# Mutating a minibinder against TolA

The target is the cell envelope integrity inner membrane protein TolA.

Target sequence: MNRKVYLLAATLLIGCQGNDQQSQKQKQEFRVVNSWANDFINAVMGDFSDINEYAGRSCTIRVHQPKGSHKITGMRVVEGDTRLCIAATKAIQAASDKGVLPLTPGPVGEEFPLDINP

Starting binder sequence: QSDEDIRDAFDYLVLAALLYKFGSDAPVPKDYPDIPVEEIPEELLKRLEEIYDNDASPEERRALLNEIKDSMPEIREKIDELLERIRKRNQ

Predicted structure:
């Protein structure tokens, strides 16, 4: 299982894959994770109407969401602009309270980073 | 203490209280003191959020910070440490 390597390659990926069957499986997992990440962001953005006020700032939050749950059980701020991080934390919790966060897919662990860069 | 230092300390407290309220661990940055938010009276935490949401004046922020500091000696000690670290960072 190359999920750890695949995620690193997804963040740094410019090179070619050398193994066709492994590469196709990794590409499928990347598409699933990417689709989920987009759905997660869209759900959070539903409660983040003022995000444009934070253009040029960043916040990294680690989220804990159990498998099979539409709700989070924890967040911690890793780094970032304090005001953006406050707004992001509120938006994530609002999405969780509404039950609109997508279920985490199999390749994603129960704790994952969310990078917010408006 | 400058108004900038007070605002930065206030914003950090808001974030810490929000993360605690949602069942989350200690806030960032790592070098800042761990504020015992659970020991702060609930009515002061509600005012903290209200003052933040209304973008209240520097005087209102300073007054509430002083009330929070006066609520308990451990809280005063941790907030004074926070303010000192923010002052050094802002220089």
């Amino acid at each position: 299982m190359n999920r750890k390597v695949y995620l690193l390659a997804a963040t740094l990926l410019i090179g070619c894959q050398g193994n066709d069957q492994q590469s196709q499986k990794q590409k499928q997992e990347f598409r699933v994770v990417n689709s989920w990440a987009n759905d997660f962001i869209n759900a959070v953005m539903g409660d983040f109407s003022d995000i444009n006020e934070y253009a040029g700032r960043s916040c990294t939050i680690r989220v804990h969401q159990p498998k099979g749950s539409h709700k989070i059980t924890g967040m911690r701020v890793v780094e970032g602009d304090t005001r953006l991080c406050i707004a992001a934390t509120k938006a994530i919790q609002a999405a969780s309270d509404k039950g609109v966060l997508p279920l985490t897919p199999g390749p994603v662990g129960e704790e994952f980073p969310l990078d917010i860069n408006p | 203490q400058s108004d900038e230092d007070i605002r930065d300390a206030f914003d950090y407290l808001v974030l810490a209280a929000l993360l605690y309220k949602f069942g989350s661990d200690a806030p960032v940055p790592k070098d800042y003191p761990d504020i015992p938010v659970e020991e702060i009276p609930e009515e002061l935490l509600k005012r903290l959020e209200e003052i933040y949401d209304n973008d209240a004046s520097p005087e209102e922020r300073r007054a509430l910070l002083n009330e929070i500091k006066d609520s308990m000696p451990e809280i005063r000690e941790k907030i004074d440490e926070l303010l000192e670290r923010i002052r050094k960072r802002n220089q």

The complexes described here are models, and every binding outcome is a prediction drawn from them, not a measurement.

## Helix contacts and the strand beside them

The first variant is R61->M, in the binder's third helix, where the arginine sits near the like charge of target R83. With it in place, the binder is predicted to match the starting design, which remains the incumbent (the best design so far). Methionine only grazes R83, so the repulsion it removes probably costs little.

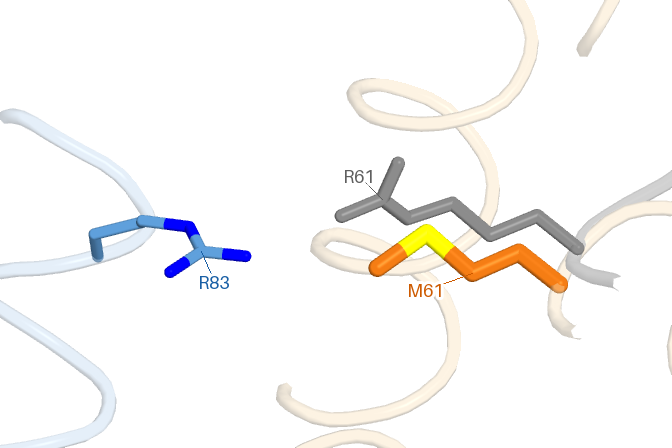
R61->M beside target R83, with the old side chain in gray, the new one in orange and the target in blue. Dashes in these pictures mark polar contacts in a single prediction; the description keeps to bonds found in a majority of the models.

L19->W changes a first-helix leucine that rests against V77, on a target strand. The modeled binder then holds on more loosely than the incumbent does. Tryptophan reaches target R76 as well as V77, but its broad ring may fit less comfortably than leucine.

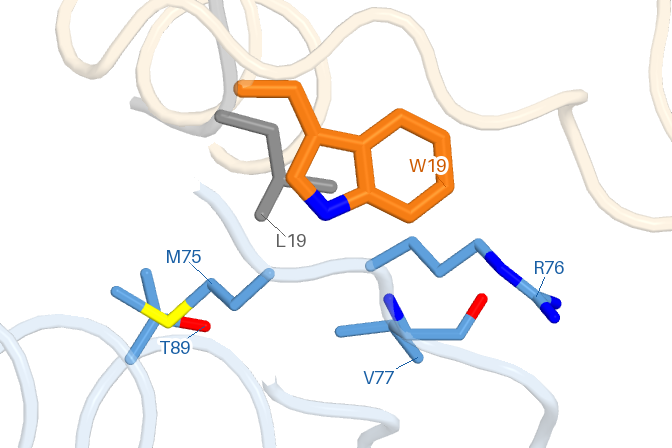
L19->W with target M75, R76, V77 and T89.

D53->M replaces a second-helix aspartate that forms a salt bridge with target K90. Predicted affinity stays put. Methionine lies against the lysine while binder E49 takes up a salt bridge to it, perhaps compensating.

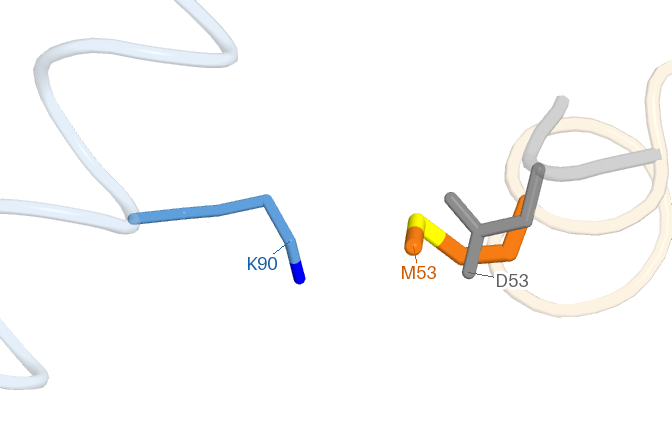
D53->M beside target K90.

Y52->M alters the neighboring tyrosine, which lies across R83 and I86 of the target's helix. There is reason to expect much weaker binding. Methionine only brushes target I86 and K90, and binder S24 loses its hydrogen bond to the backbone of target M75. A new salt bridge from binder D8 to target R83 apparently cannot make up for the missing ring.

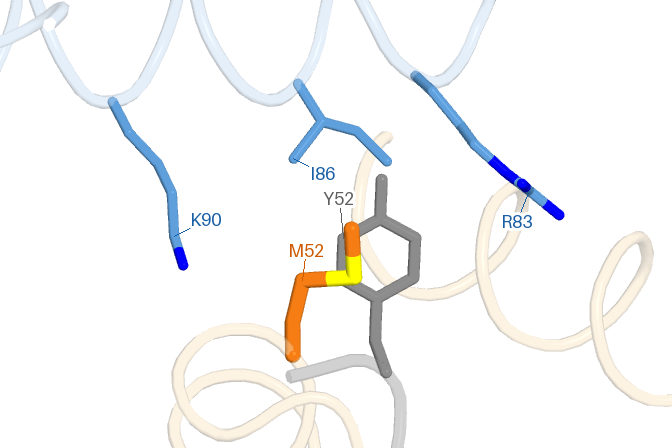
Y52->M with target R83, I86 and K90.

L19->N puts a polar side chain where leucine meets target V77. Per the model, binding moves downward. Asparagine touches target R76 and V77 and hydrogen-bonds to the V77 backbone, but binder S24 loses its bond and binder V28 leaves target V78. Burying an amide means stripping away its water, a cost the new bond may not repay.

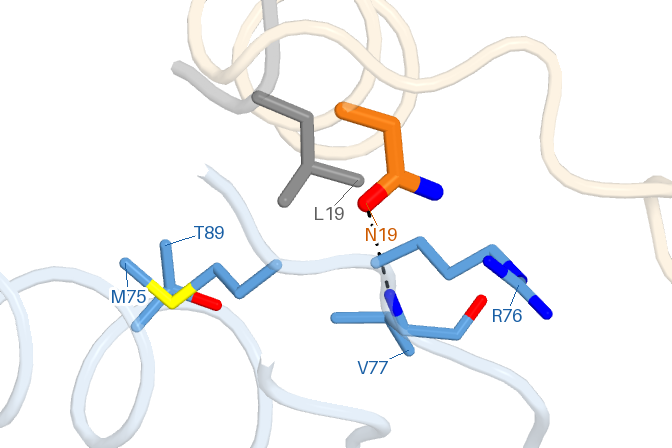
L19->N with target M75, R76, V77 and T89.

Y52->V substitutes a short, branched side chain for the ring covering target R83 and I86. The binder is predicted to underperform the incumbent by a wide margin. Its placement is too uncertain to read contacts from, though valine plausibly lacks the reach to cover both residues.

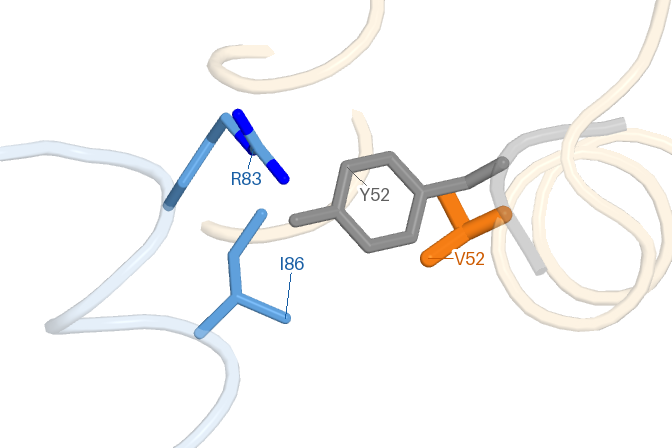
Y52->V with target R83 and I86.

E49->Q neutralizes a second-helix glutamate that only skims target K90. The binder is expected to hold on about as tightly as the incumbent does. Glutamine is just as peripheral, so this charge seems dispensable.

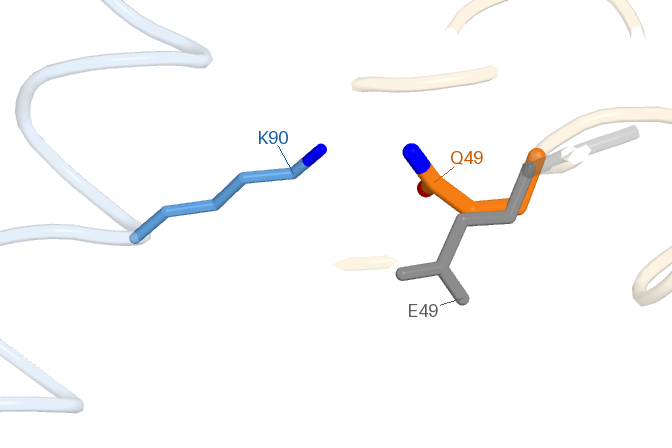
E49->Q beside target K90.

L19->K brings a positive charge to the leucine's place against target V77. Affinity will probably decrease sharply. Lysine still touches V77 and binder A26 picks up target R76, while binder V28 loses target V78. A charge is costly to bury, which could explain why lysine fares worse than asparagine.

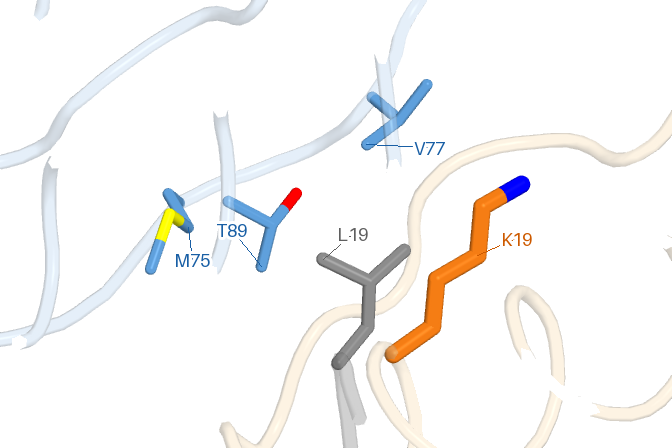
L19->K with target M75, V77 and T89.

## The binder's loop and the target's helix

S24->V removes the loop serine that hydrogen-bonds to the backbone of target M75. The model gives reason to expect weaker binding. Valine nestles against target G74, M75 and R76, but has no hydroxyl, and probably leaves that backbone's polar group unsatisfied.

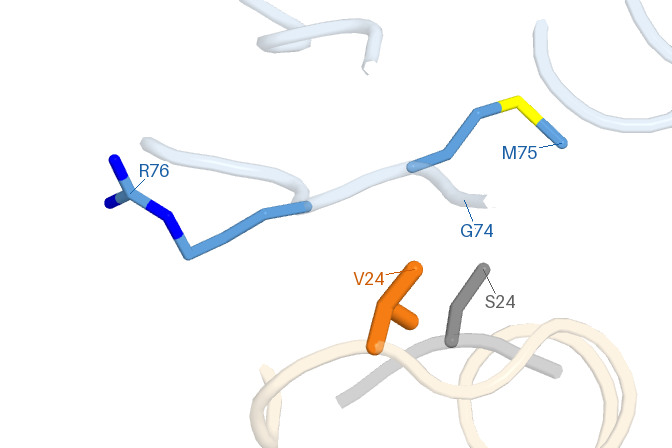
S24->V with target G74, M75 and R76.

Y52->R exchanges the tyrosine over target R83 and I86 for a long, charged side chain. Computed binding moves far downward. Arginine keeps I86 and hydrogen-bonds to target Y54, and binder D11 also reaches I86. Position 52 no longer covers R83, however, suggesting that length and a hydrogen bond cannot replace the ring.

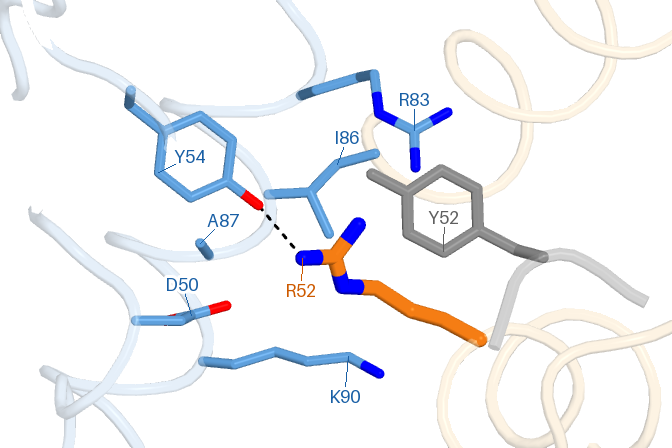
Y52->R among target Y54, R83, I86 and K90.

P29->E changes a loop proline that has no lasting contact with the target. With it in place, the binder is predicted to outperform the incumbent, and this variant takes over. Glutamate makes no persistent contact either, while binder L18 loses target T89 and binder V28 loses target V78. The contacts do not explain the gain, though replacing a rigid proline may let the loop settle differently.

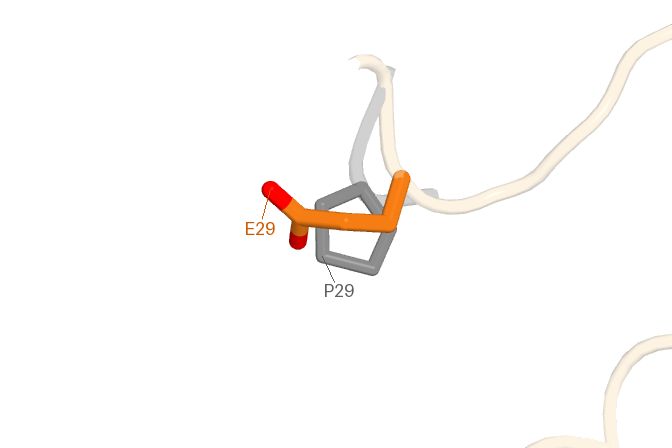
P29->E, with no target residue near enough to draw.

Y52->G, made like subsequent mutations with E29 retained, strips away the side chain that now rests on target I86. The modeled binder holds on far more loosely than the incumbent does. Glycine scarcely reaches target K90, and binder F22 shifts from target T89 to I72. Once again, losing the ring's cover seems the likely cause, and glycine may also destabilize the helix.

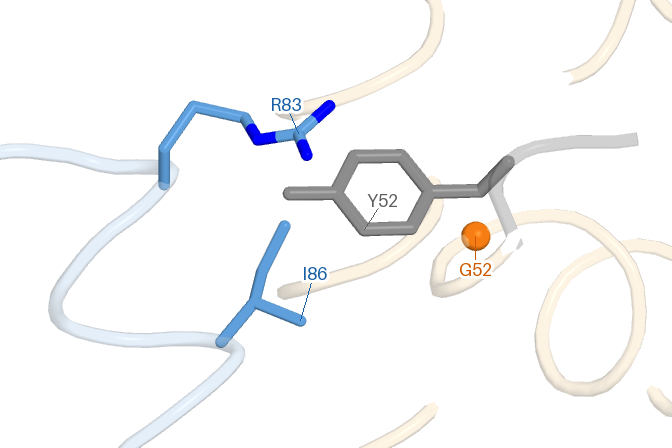
Y52->G with target R83 and I86.

D11->R reverses the charge of a first-helix residue that lies against target R83 and forms a salt bridge with it. Affinity will probably stay put. Arginine leans on target T82 and R83 despite the like charge, while binder R7 is no longer close to R83. The added packing may offset the lost salt bridge, or that bridge may be worth little.

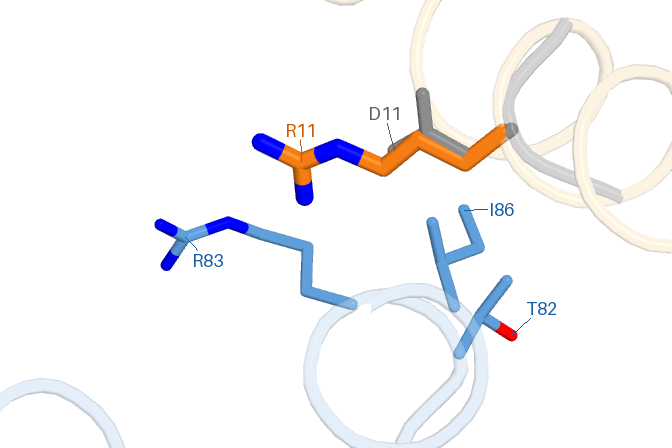
D11->R with target T82, R83 and I86.

## Around the target's M75 and K90

S24->V returns, now alongside E29, again removing the serine bonded to the backbone of target M75. Binding is expected to be weaker. Valine contacts target T73, G74 and M75, but binder L19 loses target V77 and binder F22 loses M75. The same result in both backgrounds supports a role for the hydroxyl in anchoring the loop.

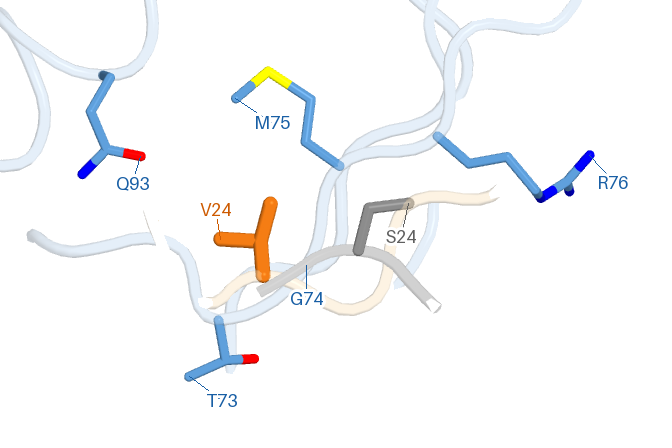
S24->V with target T73, G74, M75, R76 and Q93.

G23->D adds a side chain to a loop glycine that just brushes target T73. Per the model, binding moves neither up nor down. Aspartate finds no regular partner, and binder F22 trades target T89 for I72. Position 23 seems to lie at the margin of the interface.

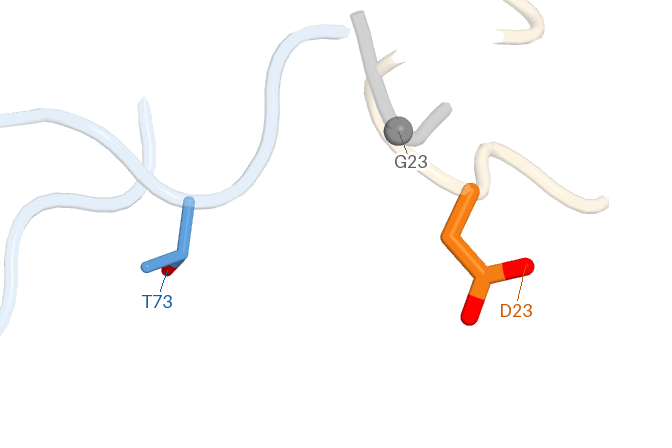
G23->D beside target T73.

E49->D shortens a glutamate that has no consistent target contact in the incumbent. The binder is predicted to match the incumbent. Aspartate just reaches target K90, binder L18 regains target T89, and binder F22 again moves from T89 to I72. As with glutamine, the side chain is probably too peripheral to matter.

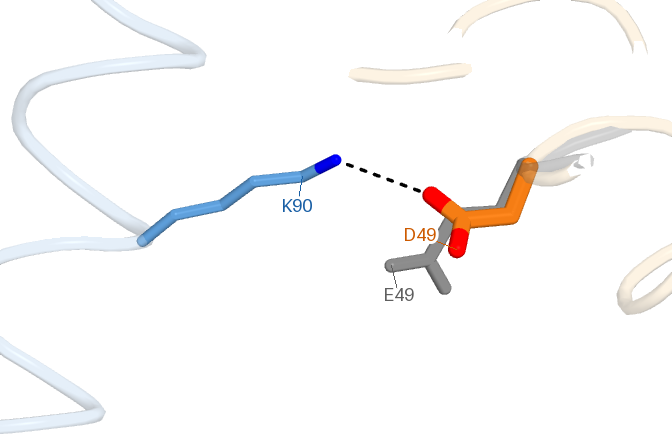
E49->D beside target K90.

L19->F enlarges the leucine that now touches target M75 and V77. In the model, the binder holds on more loosely than the incumbent does. Phenylalanine spreads over target M75, R76, V77 and T89, and binder D55 gains a salt bridge to target R83. Yet binder L15 loses target C85 and binder F22 loses M75, so the ring may crowd its neighbors out of place.

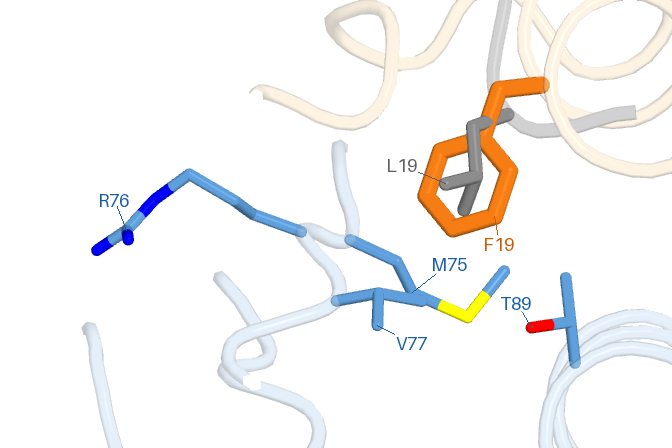
L19->F with target M75, R76, V77 and T89.

F22->Y adds a hydroxyl to the first-helix ring that rests on target M75, T89 and Q93. Predicted affinity increases, and this variant becomes the incumbent. Tyrosine keeps T89 and Q93 but leaves M75, as does binder L19. Binder D25 now makes a backbone-to-backbone hydrogen bond with M75, binder V28 meets target R76, and binder D55 forms a salt bridge with target R83. The benefit may be indirect, with the more polar ring shifting so that the loop can pair with the strand.

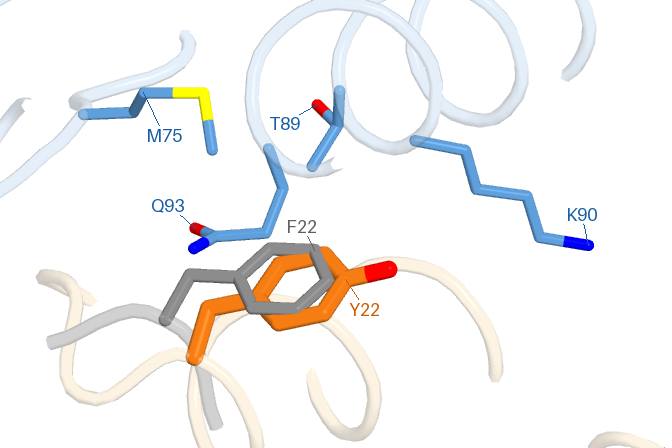
F22->Y with target M75, T89, K90 and Q93.

## The interface as a whole

The best design carries P29->E and F22->Y. It is predicted to bind far better than the starting design, with a confidently modeled interface.

Final binder sequence: QSDEDIRDAFDYLVLAALLYKYGSDAPVEKDYPDIPVEEIPEELLKRLEEIYDNDASPEERRALLNEIKDSMPEIREKIDELLERIRKRNQ

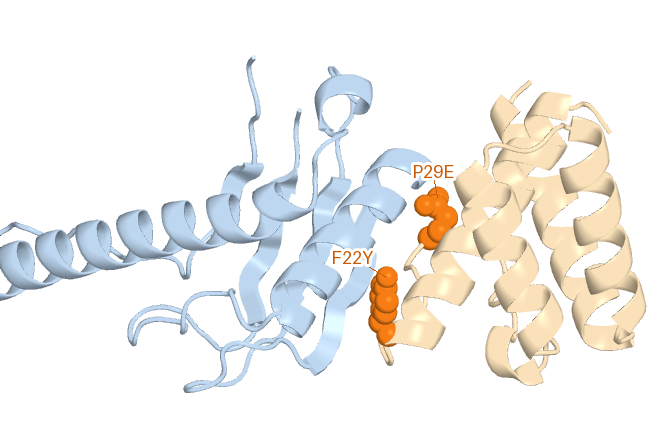
The final complex, with the target in pale blue, the binder in pale orange and the side chains of E29 and Y22 as orange spheres.

The predictions favor a binder that covers the target's helix with nonpolar side chains and hydrogen-bonds to the adjacent strand. On the helix, binder Y52 lies over target R83 and I86 and appears to need its ring, although no other aromatic residue was tried. Binder L19, against target V77 and T89, does best as a medium-sized aliphatic residue, and tyrosine is preferred to phenylalanine at position 22, against target T89 and Q93. Binder V14, L15 and L18 complete the nonpolar face but were never varied.

Along the strand, the models favor a small hydrogen-bonding side chain at binder position 24, with the backbones of binder D25 and V28 pairing with target M75 and V77. Glutamate is preferred to proline at binder position 29, for reasons that remain uncertain.

Individual charges near target R83 and K90 seem to matter less, since the mutations at binder positions 11, 49, 53 and 61 leave predicted binding about the same. The predictions argue against removing the ring at 52, losing the hydroxyl at 24, and putting bulky, polar or especially positively charged side chains at 19, even when they add contacts.